# Side-chain changes in an antibody against a Ner DNA-binding domain

A small, charged protein surface poses a chemical problem: a binder must pay for stripping water from polar groups while finding enough nonpolar area to hold. Here that surface belongs to a Ner winged helix-turn-helix DNA-binding domain-containing protein from Gammaproteobacteria, and the binder is an antibody Fv. All structures and outcomes are computed predictions for the interface, not measurements.

Target: MMQQDWQSADIIAALKKRGTLLTAVSRNAGLASSTLTNALNRRWPKGERLIAEALGIAPEQIWPSRYR

Starting design: VH: QVQLVQSGAEVKKPGASVKVSCKASGYTSEYGFVHWVRQAPGQGLEWMGTIFLGSGTANYAQKFQGRVSMTRDTSTSTVYMELSSLRYEDTAVYYCARGSNSVIPPPGGPGIDQLVYWGQGTLVTVSS VL: QSVLTQPASVSGSPGQSITISCTGTSSDVGNLDYVSWYQQHPGKAPKLMIYEVSKRPSGVSSRFSGSKSGNTASLTISGLQAEDEADYYCFSVARNFIYVFGGGTKLTVL

This is the structural model for those sequences.
Amino acid sequence: MMQQDWQSADIIAALKKRGTLLTAVSRNAGLASSTLTNALNRRWPKGERLIAEALGIAPEQIWPSRYR
Amino acid sequence: QVQLVQSGAEVKKPGASVKVSCKASGYTSEYGFVHWVRQAPGQGLEWMGTIFLGSGTANYAQKFQGRVSMTRDTSTSTVYMELSSLRYEDTAVYYCARGSNSVIPPPGGPGIDQLVYWGQGTLVTVSS
Amino acid sequence: QSVLTQPASVSGSPGQSITISCTGTSSDVGNLDYVSWYQQHPGKAPKLMIYEVSKRPSGVSSRFSGSKSGNTASLTISGLQAEDEADYYCFSVARNFIYVFGGGTKLTVL
């Protein structure tokens, strides 16, 4: 079964379940607050790993199309 | 079908340290969280902290800050919790717990921060 | 010590319904949108009964239901059975990967 990429809203909601925000994850990684938003819009393996870690799953579970 | 198997019971003196292991079998990932939860005899569940498997960093409950260290070994799918400067009130069963790897909203069931998988518990007794 | 307050005990007779409350007592806990509930029988590890306020994992009886209003989450057990006698804990994120259990509620089935 082919999994669909998560929508940005689903990623944001999942971070909110952990009491955090994408901007907080970005700042905690030493990046500017808005920088991790780039991973929502285009392939960026480092940013994808940062988001995936905060969600506790592999990046290919969030963006299957980016890791075929 | 994740199984979490913890190390055996320990007896320690006040002032010593204890290191409890939690080995995952079945599905494992280099991404995820493992929580440590303890329960003193006759008492409730107490969250101690969470380790992020990807980075190896951890967040600790304020009560344990400075006395607890959580680490992981990705090659053996094992996490560790070390509690130092043990006191009599640290006598408890220590559990590791983990969510499922699914974060897709229903119908996929509980997500990664819903503690579906629990270790069997490790009794640590602090006595002189 | 807990920012989630539960009654120490509740009781009911077989066949009745009971409700266990979990009230946030700190702004850090928020409105409990992601609360989960755990059942623990003596000598056993806890078992997830309800997640995300009202969702039930596969294998958990439909007699267990959850709800919330404001800063209070509720676990309701209908058709009480002897096997429901256990300790029950609510669990929530407080902030930025900091988590908290409620103090626990002992359910006695009379």
């Amino acid at each position: 079964m082919m999994q669909q990429d998560w929508q940005s809203a689903d990623i944001i909601a999942a971070l909110k379940k952990r009491g955090t925000l994408l901007t907080a994850v970005s700042r905690n990684a030493g990046l500017a607050s808005s920088t991790l938003t780039n991973a929502l819009n285009r392939r960026w393996p480092k940013g994808e790993r940062l988001i995936a870690e905060a969600l506790g799953i592999a990046p290919e579970q969030i963006w299957p199309s980016r890791y075929r | 079908q994740v199984q979490l198997v913890q190390s055996g019971a320990e007896v320690k003196k006040p002032g010593a340290s204890v290191k409890v292991s939690c080995k995952a079998s079945g599905y494992t990932s280099e991404y995820g969280f493992v929580h440590w939860v303890r329960q003193a005899p006759g008492q409730g569940l107490e969250w101690m902290g969470t380790i992020f498997l990807g980075s190896g960093t951890a967040n600790y409950a304020q009560k344990f800050q400075g006395r607890v260290s959580m680490t992981r070994d990705t090659s053996t799918s094992t996490v560790y919790m070390e509690l130092s400067s043990l006191r009599y009130e640290d006598t408890a069963v220590y559990y590791c717990a983990r969510g499922s790897n699914s974060v897709i909203p229903p119908p996929g069931g509980p997500g990664i921060d819903q503690l579906v998988y629990w270790g069997q518990g490790t009794l640590v007794t602090v006595s002189s | 010590q807990s920012v989630l307050t539960q009654p120490a005990s509740v009781s009911g007779s077989p066949g009745q319904s009971i409700t266990i409350s979990c009230t946030g007592t700190s702004s850090d806990v928020g409105n409990l949108d992601y609360v989960s509930w755990y059942q623990q029988h003596p000598g056993k590890a806890p078992k997830l009964m309800i997640y995300e306020v009202s969702k039930r994992p596969s294998g958990v009886s439909s007699r267990f239901s959850g709800s919330k209003s404001g800063n209070t989450a509720s676990l309701t057990i209908s058709g009480l059975q002897a096997e429901d006698e256990a300790d029950y804990y609510c669990f929530s994120v407080a902030r930025n990967f900091i988590y908290v259990f409620g103090g626990g509620t002992k359910l006695t089935v009379l």

Numbering is sequential along each chain. Each variant is compared with the working design, the best so far. At the outset this is the starting design, which cannot be placed reliably on the target.

## Heavy phenylalanine 33 to tyrosine

With heavy phenylalanine 33 changed to tyrosine, the antibody is predicted to bind about as tightly as the working design. Adding a hydroxyl to this CDR-H1 ring leaves the pose uncertain, so Phe33 stays.

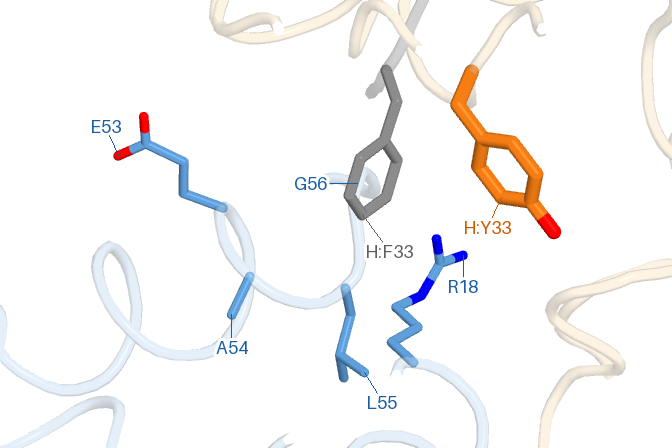
Heavy phenylalanine 33 to tyrosine with target Arg18 and Glu53 to Gly56, showing the old side chain in gray, the new in orange and target residues in blue. In every panel, a dashed line is a polar contact in that particular model; some don't hold up in repeat predictions, and the text doesn't count them.

## Heavy glycine 32 to tryptophan

For the heavy glycine 32 to tryptophan variant, the modelled interface binds worse. A bulky ring may crowd CDR-H1 or restrict its backbone, but neither pose is dependable enough to tell. Gly32 is kept.

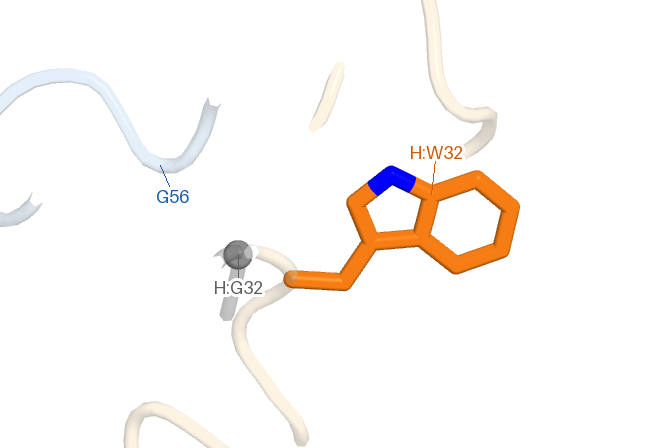
Heavy glycine 32 to tryptophan with target Gly56.

## Heavy tyrosine 31 to arginine, light tyrosine 34 to histidine

The variant combining heavy tyrosine 31 to arginine and light tyrosine 34 to histidine is expected to bind less avidly. Each chain loses a CDR1 tyrosine, but there are no trustworthy contacts to explain the result. Both tyrosines stay.

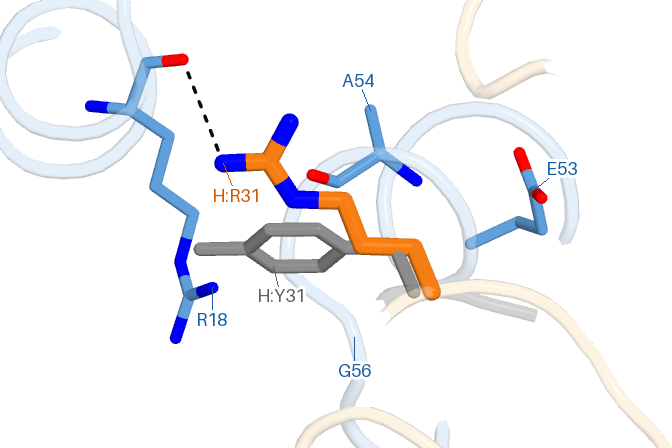
Heavy tyrosine 31 to arginine with target Arg18, Glu53, Ala54 and Gly56, the old binder overlaid on the new pose.

## Heavy tyrosine 27 to threonine

Taken on its own, heavy tyrosine 27 to threonine appears to disfavor predicted binding. The ring might support the shape of CDR-H1, though the unresolved pose leaves this a guess. The change is dropped.

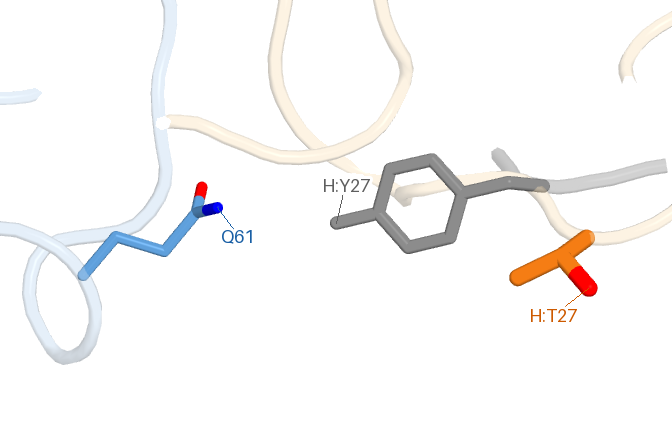
Heavy tyrosine 27 to threonine with target Gln61.

## Heavy threonine 57 to isoleucine

According to the prediction, the heavy threonine 57 to isoleucine variant binds much like the working design. The more hydrophobic CDR-H2 side chain rests against target Ala29, where no contact could be assigned before. That brings no clear benefit, and Thr57 remains.

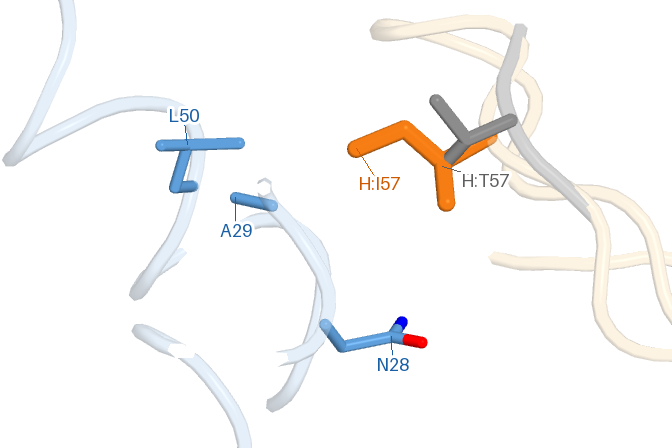
Heavy threonine 57 to isoleucine with target Asn28, Ala29 and Leu50, the old binder overlaid on the new pose.

## Light phenylalanine 97 to tryptophan

Changing light phenylalanine 97 to tryptophan gives a looser predicted binder. The pose is still undetermined, so contacts cannot say why the larger ring suits CDR-L3 less. Phe97 is retained.

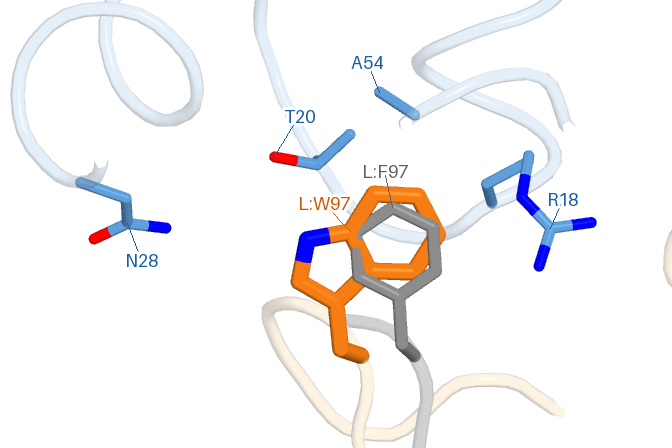
Light phenylalanine 97 to tryptophan with target Arg18, Thr20, Asn28 and Ala54.

## Heavy phenylalanine 52 to methionine

For heavy phenylalanine 52 to methionine, the computed interface binds better. The antibody now has a defined placement, with this CDR-H2 methionine just grazing target Glu53. So light a contact hardly explains the gain; perhaps a slim, flexible chain lets neighboring loops settle. Met52 enters the working design.

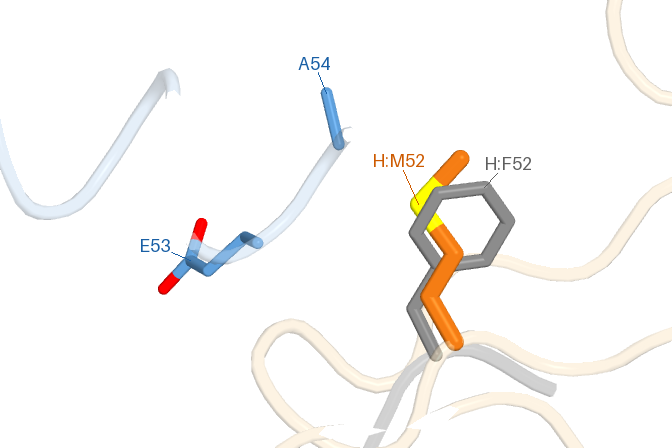
Heavy phenylalanine 52 to methionine with target Glu53 and Ala54.

## Heavy glycine 99 to glutamate, serine 102 to phenylalanine, proline 107 to serine

The variant with heavy glycine 99 to glutamate, serine 102 to phenylalanine and proline 107 to serine is predicted to bind far more avidly. All lie in CDR-H3. Gly99 had no lasting contact, whereas Glu99 forms a salt bridge with target Arg18. Position 102 makes no consistent contact in either form, and Ser107 gives up the proline's faint touch on target Asp10.

Target Arg18 also gains packing from heavy Phe33 and a hydrogen bond from light Tyr99, while heavy Tyr31 leaves target Gly56. Enclosing the arginine with a countercharge and aromatic neighbors is a plausible reason for the gain, although no change is tested alone. All three are carried forward.

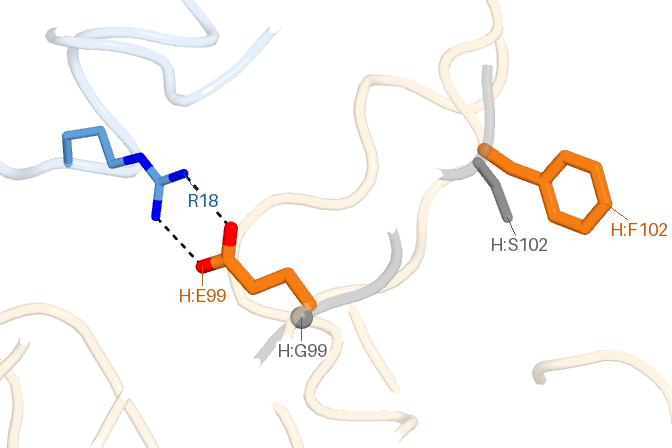
Heavy glycine 99 to glutamate and serine 102 to phenylalanine with target Arg18.

## Heavy phenylalanine 33 to glutamate, isoleucine 112 to glutamine

Together, heavy phenylalanine 33 to glutamate and isoleucine 112 to glutamine appear to disfavor modelled binding strongly. Phe33 lay against target Arg18, Ala54 and Gly56; Glu33 offers only a salt bridge to Arg18. In CDR-H3, Ile112 covered target Ala14, Lys17 and Arg18, but Gln112 reaches only Lys17. Heavy Tyr31 also loses target Ala52, Glu53 and Pro59.

Another charge on an already paired arginine seems a poor trade for this much packing. Neither change is kept.

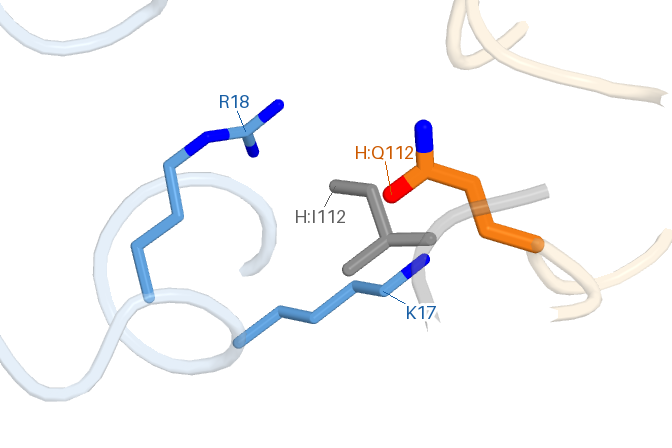
Heavy isoleucine 112 to glutamine with target Lys17 and Arg18, the old binder overlaid on the new pose.

## Heavy glycine 111 to valine

The prediction has the heavy glycine 111 to valine variant binding about the same as the working design. In CDR-H3, valine brushes target Lys17 where glycine had no stable contact, and heavy Asp113 gains a salt bridge to target Arg18. However, light Glu52 and Val93 lose their packing against Lys17, and heavy Gly32 loses its backbone hydrogen bond to target Gly56. These shifts may cancel, and Gly111 stays.

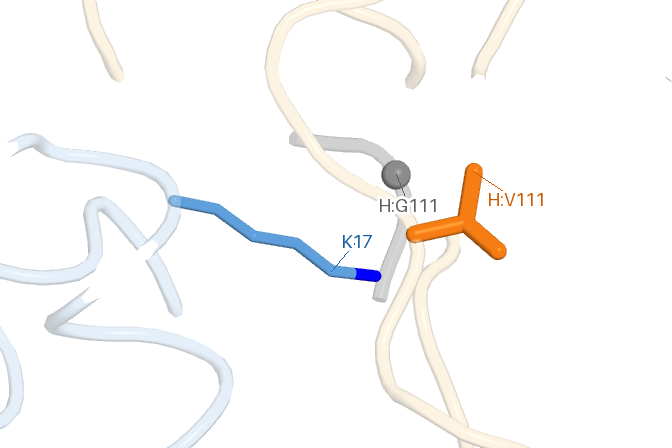
Heavy glycine 111 to valine with target Lys17.

## Heavy proline 106 to asparagine

Heavy proline 106 to asparagine yields about as tight a predicted binder as the working design. The CDR-H3 proline's marginal contact with target Asp10 disappears. Heavy Tyr31 meets target Gly56 as heavy Gly32 loses its bond there, and heavy Asp113 pairs with target Arg18. Again an extra salt bridge comes with no net gain. Pro106 remains.

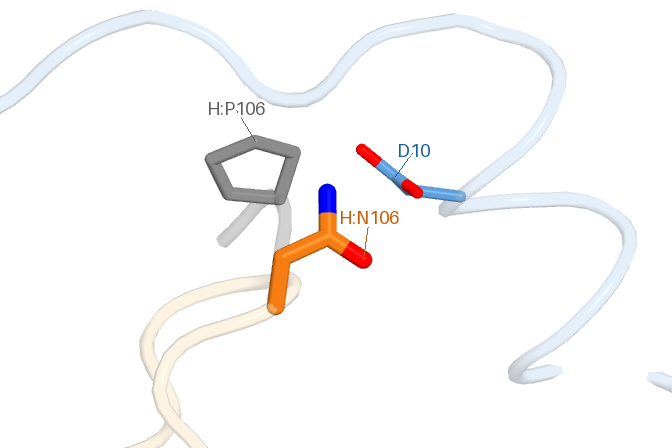
Heavy proline 106 to asparagine with target Asp10.

## Heavy tyrosine 31 to arginine, methionine 52 to leucine, isoleucine 112 to glycine

With heavy tyrosine 31 to arginine, methionine 52 to leucine and isoleucine 112 to glycine, the modelled interface binds far worse. Tyr31 hydrogen-bonded to target Arg49 and spread over Ala52, Glu53, Ile57, Ala58 and Pro59; Arg31 holds only Ile57 and Ala58. Gly112, lacking a side chain, loses target Ala14 and merely skims Lys17 and Arg18. Heavy Phe33 also lets go of target Ala54.

Leu52 sits more firmly against target Glu53, which gains a hydrogen bond from heavy Ser55, but the lost nonpolar coverage probably outweighs this. The set is discarded.

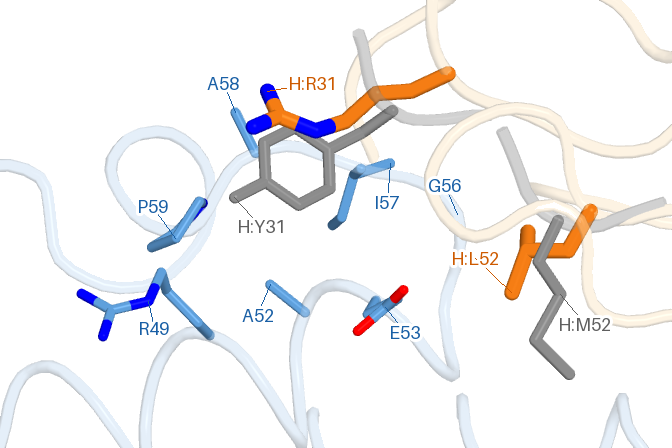
Heavy tyrosine 31 to arginine and methionine 52 to leucine with target Arg49, Ala52, Glu53 and Gly56 to Pro59.

## Heavy methionine 52 to tryptophan, light tyrosine 34 to threonine

The variant pairing heavy methionine 52 to tryptophan with light tyrosine 34 to threonine is expected to bind far less avidly. Trp52 presses on target Glu53 and hydrogen-bonds to its backbone. Heavy Ser55 also bonds to Glu53, and heavy Pro106 meets target Trp6. Yet light Tyr34 spanned target Lys16 and Lys17, and threonine reaches only Lys17.

Heavy Tyr31 loses target Glu53, heavy Gly32 loses target Gly56, and light Val93 loses target Lys17. The bulky tryptophan may displace CDR-H1, the short threonine may uncover the lysines, or both. Neither is adopted.

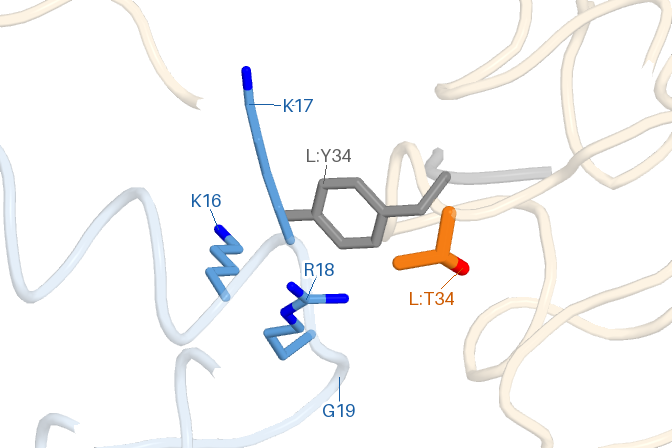
Light tyrosine 34 to threonine with target Lys16 to Gly19, the old binder overlaid on the new pose.

## Heavy tyrosine 31 to histidine, light glutamate 52 to tryptophan, light valine 93 to tryptophan

As a group, heavy tyrosine 31 to histidine, light glutamate 52 to tryptophan and light valine 93 to tryptophan appear to disfavor predicted binding sharply. Of the tyrosine's broad footprint, His31 keeps only target Ile57 and Ala58. In CDR-L2, Trp52 still touches target Lys17 but cannot replace the glutamate's salt bridge. In CDR-L3, Trp93 meets target Gly19 instead of Lys17 and Arg18, and light Phe97 loses target Thr20.

Heavy Met52 and Ser55 engage target Glu53 more closely, apparently without making up for these losses. The working design is unchanged.

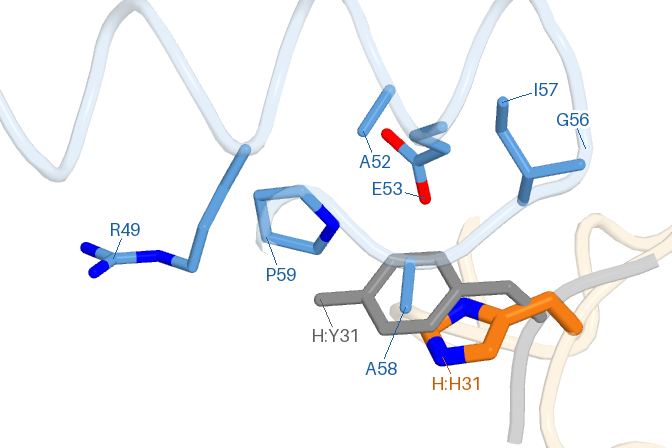
Heavy tyrosine 31 to histidine with target Arg49, Ala52, Glu53 and Gly56 to Pro59.

## Light asparagine 96 to serine

By the prediction, the light asparagine 96 to serine variant binds essentially like the working design. This CDR-L3 position hydrogen-bonds to target Gly19 backbone to backbone, which likely explains why either side chain serves. Light Val93 slips off target Lys17 at little apparent cost. Asn96 stays.

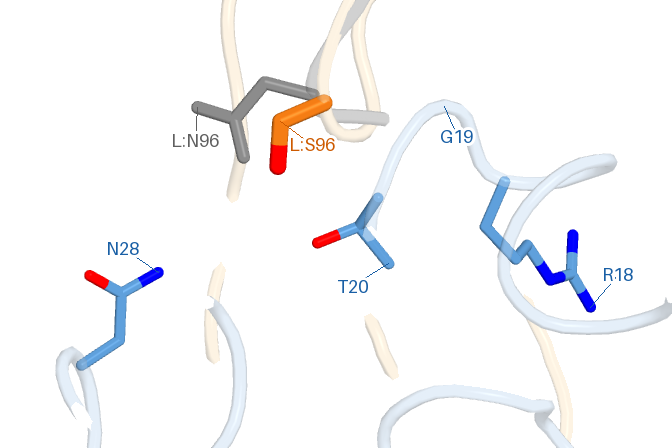
Light asparagine 96 to serine with target Arg18, Gly19, Thr20 and Asn28.

## Heavy phenylalanine 33 to histidine, isoleucine 112 to phenylalanine

Heavy phenylalanine 33 to histidine with isoleucine 112 to phenylalanine makes a tighter predicted binder. His33 keeps a ring against target Arg18 and Gly56, and trades packing on Ala54 for hydrogen bonds to the backbone of Glu53 and Ala54. Phe112 retains target Ala14, Lys17 and Arg18, extends to Trp6 and Ile57, and hydrogen-bonds to Lys17 through its own backbone. Heavy Gly32 loses its bond to target Gly56.

Unlike glutamate and glutamine at these positions, the rings seem to preserve coverage while adding to it, though their shares cannot be separated. Both are carried forward.

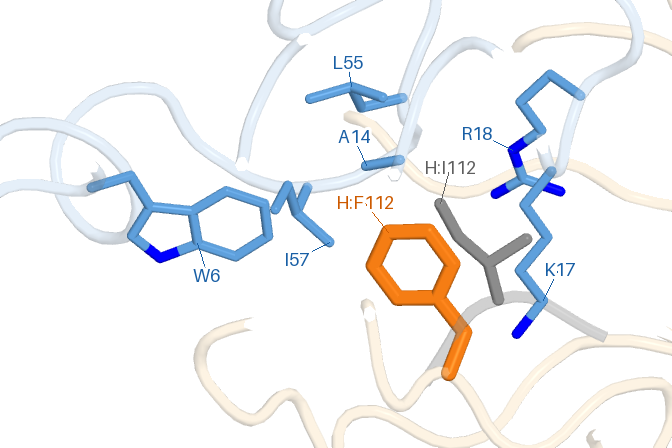
Heavy isoleucine 112 to phenylalanine with target Trp6, Ala14, Lys17, Arg18, Leu55 and Ile57.

## What this target wants from a binder

The best design overall carries heavy His33, Met52, Glu99, Phe102, Ser107 and Phe112, with the light chain unchanged. Its interface is confidently modelled, and it is predicted to bind far better than the start.

Final design: VH: QVQLVQSGAEVKKPGASVKVSCKASGYTSEYGHVHWVRQAPGQGLEWMGTIMLGSGTANYAQKFQGRVSMTRDTSTSTVYMELSSLRYEDTAVYYCARESNFVIPPSGGPGFDQLVYWGQGTLVTVSS VL: QSVLTQPASVSGSPGQSITISCTGTSSDVGNLDYVSWYQQHPGKAPKLMIYEVSKRPSGVSSRFSGSKSGNTASLTISGLQAEDEADYYCFSVARNFIYVFGGGTKLTVL

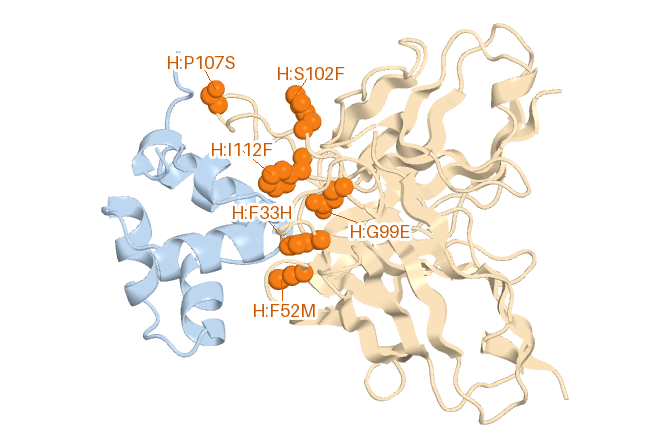
The whole final complex, with the target in pale blue, the binder in pale orange and side chains that differ from the start as orange spheres.

The predictions favor surrounding target Lys17 and Arg18 with both countercharge and packing. Light Glu52 pairs with Lys17, while light Tyr34 lies along it and Lys16. Heavy Glu99 pairs with Arg18, light Tyr99 hydrogen-bonds to it, and heavy His33 and light Val93 and Phe97 flank it.

They also favor a large hydrophobic side chain at heavy 112, reaching target Trp6, Ala14 and Ile57, and a tyrosine at heavy 31 across target Ala52, Glu53 and Ile57 to Pro59. Heavy 33 suits a compact ring that can bond to the target backbone, and heavy 52 does best with flexible methionine. Light 96 contributes through its backbone and tolerates serine.

Variants that shrink heavy 31, heavy 112 or light 34, or that introduce tryptophan at the positions tried, all have weaker predicted binding, though most carry several changes. The models give no reason to sacrifice packing for another salt bridge to target Arg18 or more hydrogen bonds to target Glu53.